Designing a minibinder against Pristionchus Mtss-1

A methionine on one of the target's strands sits amid the site that this 84-residue helical minibinder covers on Mtss-1 from Pristionchus, with a helix and a loop nearby. The structures and outcomes here are a computer model's view of the interface, and none comes from the lab.

Target sequence: MLRMLRSAVAVSSRIATGVRAMSTSAVSKSDAKPSKADMNEVFKDNAAPRRRNAYSVNRVELIGGVSDEPRKLVAKNGKDYVILNVITNNTTKLPGGEVVETADRHSVTVFGKAADFVERNVTKGTRVVVHGRLHQSGGKLKEDGTYSQRQTNIHAEMVTPLARSTN

Starting binder: SDLREIARAAAQAYRVARRLERYPDNGGYGPLTEEDIRQIVANAAPQEGDEDDLRELLRVADSDSEDEELRAALAAIEEYYRSR

The predicted pose of the binder on its target:
């Protein structure tokens, strides 16, 4: 049973429950910046942030076509936001020369001034550049003991239309 | 002030556009052109401020800025507005 927790010990990055990391035991849920004080601040119990938390990057960049008219909605906090779907295409050449084409549809959410810009300047069929991050929602335990559906979308920091050729 | 936000947005847009340029297929859209990059940067900057702030930034920007990406982004914005 506890052998599955060996990974938590091996990297000393996460000691949620059960056995603590063997060398620096008493791992805490804090993280700190390096200082000239010493490197031990990184591994102190609860006294400072822990460097052991995995560093992460959450960045998405896309170029694609808007498949539906952007929709303006109101969030629960009363602020407006815009949603749109962006299609990206991929072409893969298989061994033997066969070409396979696929498409992915990405849900994109935009807030603030960027949302106002999108509402005014982006329509169905517009080609856009999107920069943002992945955001997940749902997957919460409900009162009936089931979990709500997990959803992933892109929280965009930038949505910029590209010029379209018209004939 | 809004100038700092405009500068940040412009530099970020320029970095994004140049990264995307490295992928010439871009899902069938082809490589980004210099005009595309100028448009991306110019459109991103107004989203963080207004046009008057952007024009003021362009007037006072140091052409010898050590931040090459910011300098290139501001040049793209200037060219975009000059060509309109």
């Amino acid at each position: 049973m506890l052998r599955m927790l060996r990974s938590a010990v091996a990297v000393s990055s996460r000691i949620a429950t059960g056995v603590r990391a063997m060398s620096t035991s008493a791992v805490s849920k804090s993280d700190a910046k390096p200082s000239k004080a010493d490197m031990n601040e990184v591994f102190k119990d609860n006294a400072a942030p822990r460097r052991r938390n995995a560093y992460s990057v959450n960045r998405v960049e896309l170029i694609g076509g808007v498949s539906d008219e952007p929709r303006k909605l109101v969030a629960k906090n009363g602020k407006d936001y815009v949603i749109l779907n962006v299609i990206t295409n991929n072409t893969t050449k298989l061994p033997g020369g066969e070409v396979v084409e696929t498409a992915d549809r990405h849900s994109v959410t935009v807030f603030g001034k960027a949302a106002d810009f999108v509402e005014r300047n982006v329509t169905k069929g517009t080609r856009v550049v999107v920069h943002g991050r992945l955001h997940q929602s749902g997957g919460k335990l409900k009162e009936d003991g089931t979990y709500s559906q997990r959803q992933t979308n892109i929280h965009a920091e930038m949505v910029t239309p590209l010029a379209r050729s018209t004939n | 002030s809004d100038l700092r936000e405009i500068a940040r947005a412009a530099a970020q847009a320029y970095r994004v556009a140049r990264r995307l340029e490295r992928y010439p297929d871009n899902g069938g859209y082809g490589p980004l052109t210099e005009e595309d990059i100028r448009q991306i940067v110019a459109n991103a900057a107004p989203q963080e401020g207004d046009e008057d702030d952007l024009r003021e930034l362009l007037r006072v920007a140091d052409s010898d800025s050590e931040d090459e990406e910011l300098r290139a982004a501001l040049a793209a914005i200037e060219e975009y507005y000059r060509s309109r």

The binder initially lays helices 1 and 2 against the target's Met158 and its neighbors. Each variant is made from the best design so far, called the parent, and is compared with it. Mutations are always in the binder.

1. Which way does predicted affinity move with Ile40→Thr + Ala44→Leu? Prediction: Sharply downward. In helix 2 of the parent, Ile40 rests on the target's Val129, Met158, Thr160 and Leu162, and Ala44 also meets Met158. The variant has no reliable placement on the target. Threonine may be too small and polar for this greasy patch, or leucine too bulky for alanine's space. The starting design remains the parent.

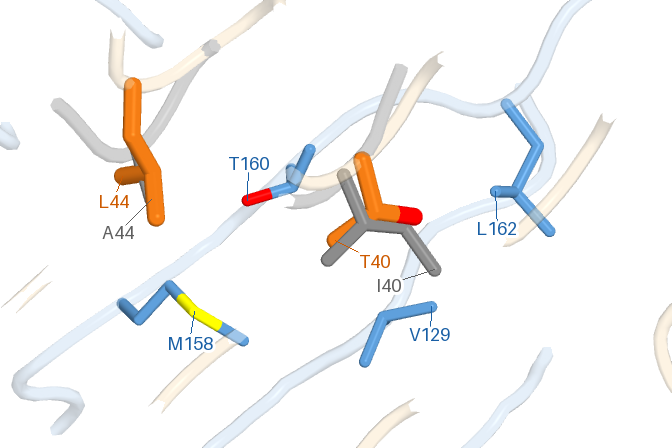
Ile40→Thr + Ala44→Leu overlaid on the parent's pose near target Val129, Met158, Thr160 and Leu162, with old side chains gray, new ones orange and target residues blue. These views use one predicted model apiece and draw its polar contacts as dashes; some don't hold up in repeat predictions, and the text doesn't count them.

2. What happens to modelled affinity when Gln12→Leu + Asn26→Ala is introduced? Prediction: It falls steeply. Gln12, in helix 1, hydrogen-bonds to the target's His131 and Glu157, while loop residue Asn26 leans on the target's Ile63. Leucine cannot make those bonds and alanine has less reach, but with no trustworthy pose for the variant, neither can be singled out. Both are dropped.

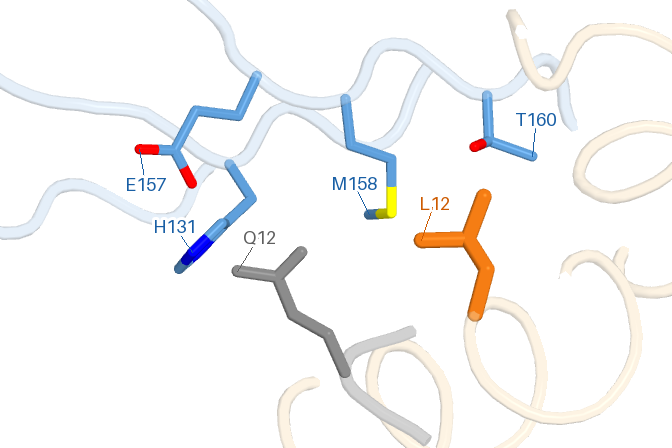
Gln12→Leu overlaid on the parent's pose near target His131, Glu157 and Met158.

3. Does Val16→Ala + Asp36→Met clear the bar set by the parent? Prediction: No, it falls far short. Val16, in helix 1, fits against the target's Glu61, His131 and Met158, whereas Asp36, in helix 2, only grazes the target's Leu162. The model cannot dock the variant convincingly. Removing valine's two methyl groups may leave a gap, though the lost charge at 36 could also matter. The parent stays.

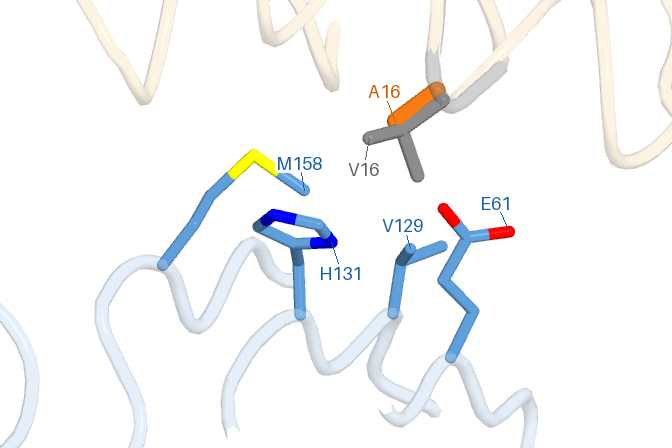
Val16→Ala overlaid on the parent's pose near target Glu61, His131 and Met158.

4. In which direction does Arg19→Ser + Tyr29→Glu + Gln39→Arg + Gln47→Glu send predicted affinity? Prediction: Far downward. Binder Arg19 forms a salt bridge with target Glu61, and loop residue Tyr29 lies against target Arg127. In helix 2, Gln39 hydrogen-bonds to the backbone of target Pro161 and Ala163, and Gln47 to that of Val159. Changing all four, each with a change in charge, leaves no dependable pose and no way to divide the blame. None is kept.

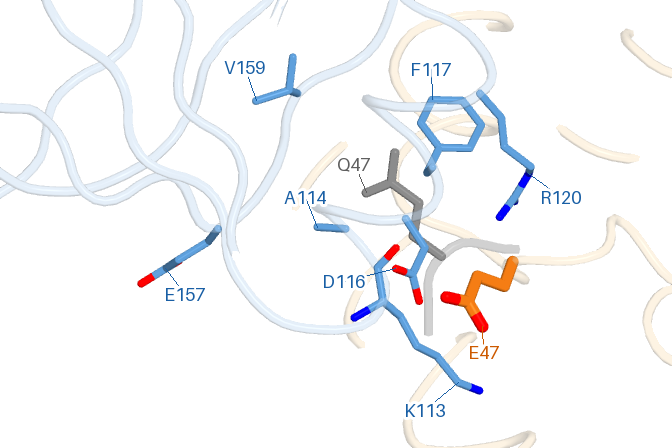
Gln47→Glu overlaid on the parent's pose near target Ala114, Phe117 and Val159.

5. What does Ala11→Val + Glu48→Leu do to computed affinity? Prediction: It rises. Position 11, in helix 1, makes no lasting target contact either way. Glu48, in helix 2, merely brushes the target's Lys113, but Leu48 settles against Met158, a natural partner for a nonpolar side chain. The binder shifts, bringing its Ala13 onto Met158 and its Leu20 onto target Val129, while Gln39 loses some contacts. Extra hydrophobic burial plausibly explains the gain. This variant becomes the parent.

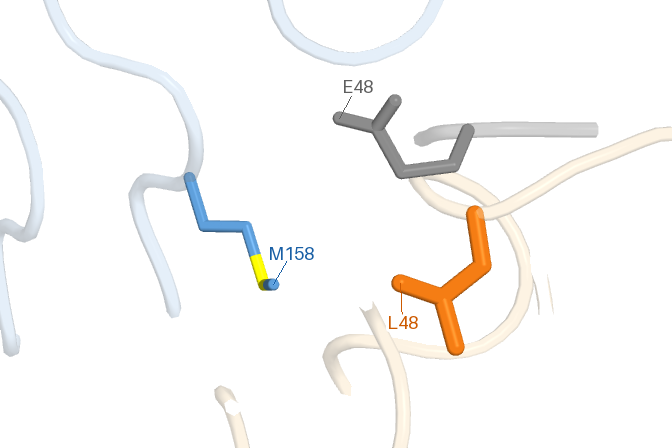
Glu48→Leu beside target Met158, with the old binder overlaid on the new pose.

6. Is Ala13→Gly + Pro46→Arg at least as good as the parent? Prediction: Yes, it surpasses it. Gly13, in helix 1, keeps only a trace of alanine's contact with target Met158, and binder Val16 meets that residue as the pose adjusts. Arg46 lies against target Phe117, as proline did. Arginine suits an aromatic face and may steady helix 2 better than proline, although the contacts alone do not explain the gain. Both mutations are carried forward.

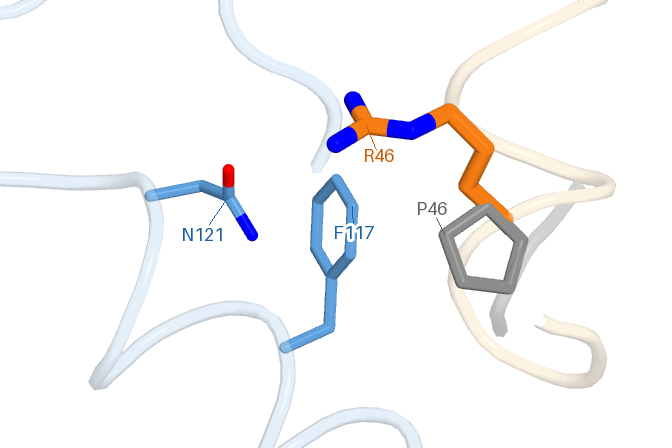
Pro46→Arg beside target Phe117 and Asn121.

7. Which way does modelled affinity go with Asp36→Ser + Gln47→His? Prediction: Steeply down. In this parent, Asp36 has a salt bridge to the target's Arg164. Gln47 nestles among target Ala114, Phe117 and Met158 and bonds to the Val159 backbone. Serine gives up the charge pairing, and a rigid histidine ring may fit poorly where a flexible chain lay. No credible pose emerges, and the parent is unchanged.

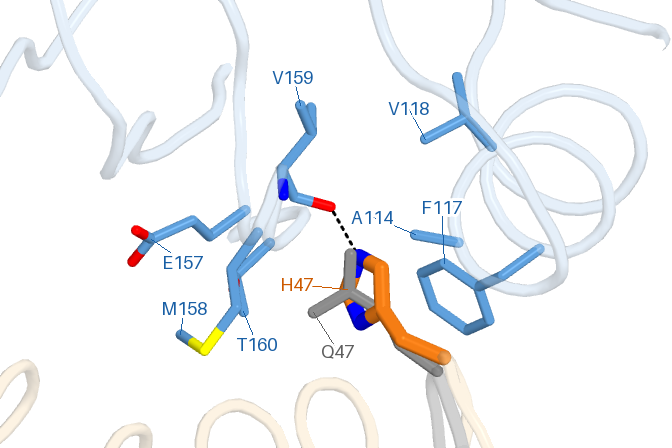
Gln47→His near target Ala114, Phe117, Met158 and Val159.

8. What happens to predicted affinity with Thr33→Ile + Gln39→Asn + Asn43→Gln + Arg46→Gln? Prediction: It drops a long way. The binder takes a different pose. Loop position 33 and helix position 39 lose their faint contacts, and Gln46 hardly reaches target Phe117. Asn43 touches target Phe117, Thr160 and Pro161 and hydrogen-bonds to the Pro161 backbone, whereas the longer Gln43 retains only Phe117. Asparagine's length may suit that bond, but it is one change among four. All are discarded.

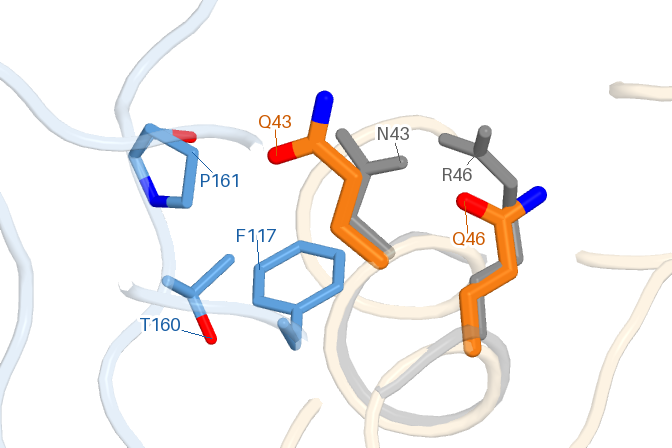
Asn43→Gln + Arg46→Gln near target Phe117, Thr160 and Pro161, with the old binder overlaid on the new pose.

9. Does Val16→Ala + Arg46→Tyr measure up to the parent? Prediction: No, it trails by a wide margin. Tyr46 keeps arginine's contact with target Phe117, but Ala16 trades valine's three partners, Glu61, His131 and Met158, for Val129. Helix 1 slides, placing its Ala9 on Met158 and its Leu20 on target Leu162. Together with variant 3, this suggests that valine's bulk holds the helix in place, though neither tests it alone. The parent stands.

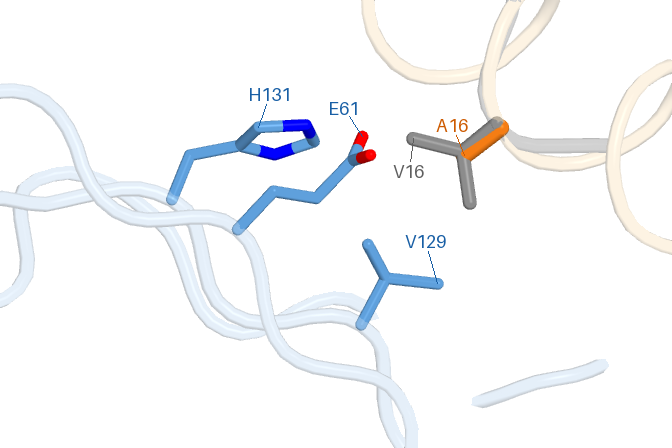
Val16→Ala near target Glu61, Val129 and His131, with the old binder overlaid on the new pose.

10. Where does computed affinity head with Gly13→Pro + Tyr29→Arg? Prediction: Downward. Pro13 adds contact with target His131 and Met158, but binder Val16 is displaced from both. Arg29 lies along target Arg164 and bonds to its backbone, yet brings a positive charge close to target Arg127, where tyrosine rested. Repulsion, or proline straining helix 1, may outweigh the new contacts. Neither mutation is kept.

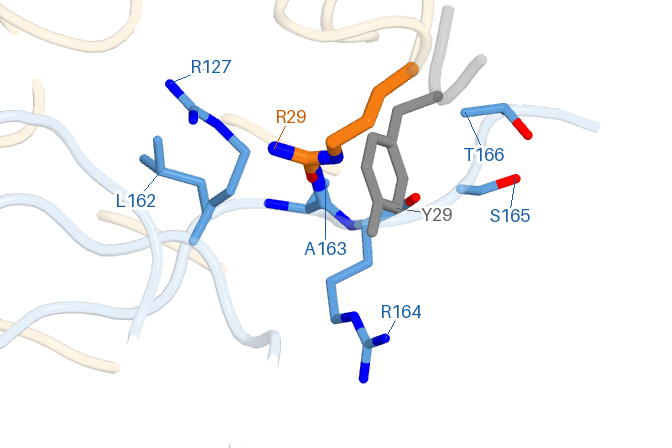
Tyr29→Arg near target Arg127 and Arg164, with the old binder overlaid on the new pose.

11. How does predicted affinity respond to Gln39→Glu + Gln47→Met? Prediction: It rises. Gln39 only skims target Pro161 and Ala163, while in the shifted pose Glu39 sits against Leu162 and Ala163 and hydrogen-bonds to the Ala163 backbone. Met47 gives up glutamine's backbone bond but fits among target Ala114, Phe117, Met158 and Val159. A flexible, nonpolar chain seems well matched to that hydrophobic pocket, though either mutation could supply the gain. This is the new parent.

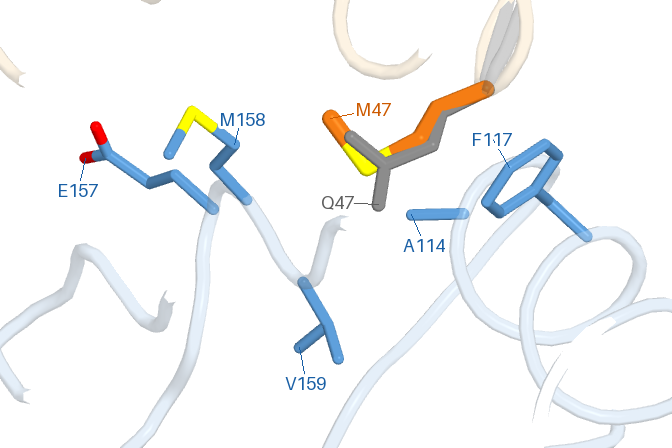
Gln47→Met near target Ala114, Phe117, Met158 and Val159, with the old binder overlaid on the new pose.

12. Does Gln12→Leu + Arg38→Asn + Ala61→Tyr + Ala75→Arg clear the parent's bar? Prediction: Yes, and it goes beyond. Leu12 exchanges a hydrogen bond to target Glu157 for close contact with His131, Glu157 and Met158, plausibly extending the nonpolar interface. Binder positions 38, 61 and 75 have no lasting target contact but could act indirectly. Leu12 also appears in variant 2, so its effect may depend on the surrounding sequence and pose. All four are carried forward.

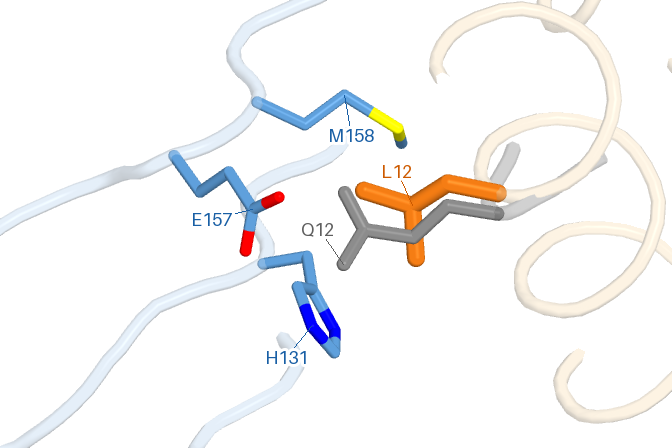
Gln12→Leu beside target His131, Glu157 and Met158.

13. Which way does Arg18→Met + Asp62→Gly move modelled affinity? Prediction: Far down. Neither position, one in helix 1 and one in a loop, steadily touches the target before or after. Even so, binder Leu12 leaves target His131 and Glu157, and Val16 moves from Glu61 to Val129. Local contacts do not explain this slip, which may reflect a change in the binder's own fold. The parent stays.

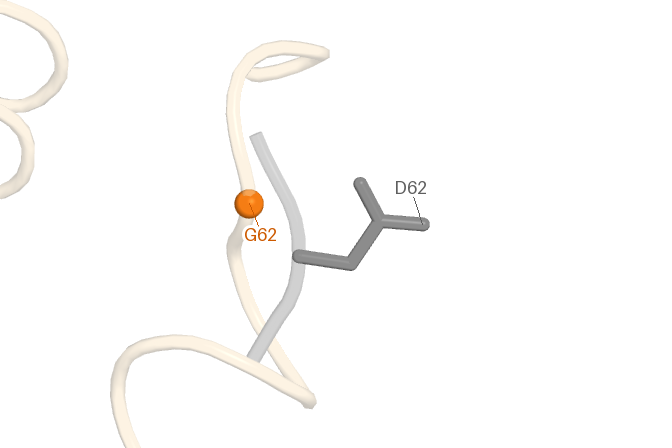
Asp62→Gly, with no target residue near enough to draw.

14. What becomes of predicted affinity with Glu68→Pro + Arg84→Gln? Prediction: It falls sharply. These positions, in helix 4 and at the chain's end, stay clear of the target. Helix 1 nonetheless slides again, with Leu12 losing target Glu157 and Val16 losing Glu61 and His131. Proline might disturb helix 4, but the contacts reveal no direct cause. Both are dropped.

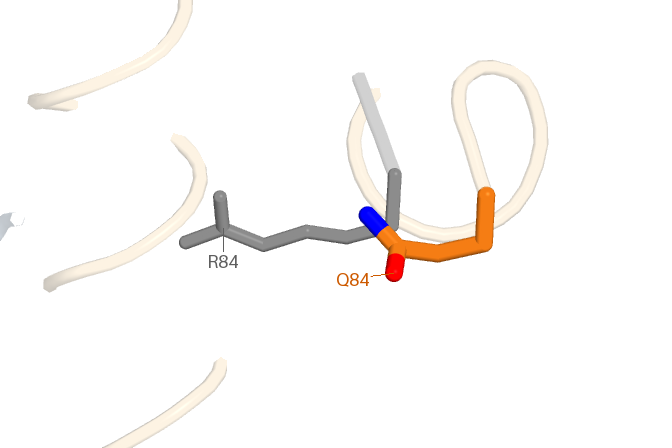
Arg84→Gln, with no target residue near enough to draw.

15. Does Asp67→Ser + Glu69→Met hold level with the parent? Prediction: No, it lands far below. Two acidic side chains around the start of helix 4 are replaced, and neither site has a lasting target contact. Once more binder Ala9 moves onto target Met158, while Val16 leaves it and Glu61. The cause is unclear, though the recurring slip suggests an easily disturbed pose. The parent is retained.

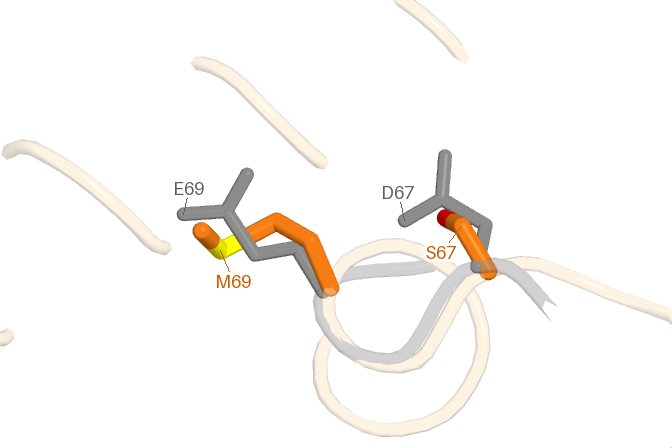
Asp67→Ser + Glu69→Met, with the old binder overlaid on the new pose and no target residue near enough to draw.

The best design is variant 12, which accumulates the mutations of variants 5, 6 and 11 along with its own. It is predicted to bind far better than the starting design, with a confidently modelled interface.

Final binder: SDLREIARAAVLGYRVARRLERYPDNGGYGPLTEEDINEIVANAARMLGDEDDLRELLRVYDSDSEDEELRAALRAIEEYYRSR

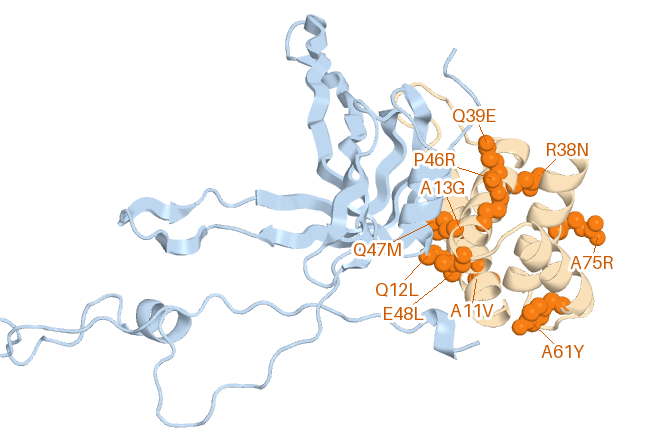
The whole final complex, with the target pale blue, the binder pale orange and side chains that differ from the start as orange spheres.

What does this target want from a binder? The predictions favor nonpolar cover around its Met158: binder Leu12 and Val16 on the His131 side, a small Ala44 against the methionine, and a flexible Met47 in the pocket by Phe117. Binder Leu20 and Ile40 extend that cover over target Val129.

Around this core, they favor well-matched polar partners. Binder Arg19 pairs with target Glu61, and binder Asp36 with target Arg164. The binder's Glu39 and Asn43 hydrogen-bond to the target backbone at Ala163 and Pro161, its Arg46 lies on Phe117 and bonds to Asn121, and its Tyr29 rests on Arg127.

The predictions disfavor variants that shrink binder position 16 or 40, remove the acid at 36, put histidine or glutamate at 47, or bring a positive charge beside target Arg127. Every mutation is tested in company, so these remain inferences. Even changes away from the interface can unseat helix 1 in the model, so the whole pose deserves a check after each one.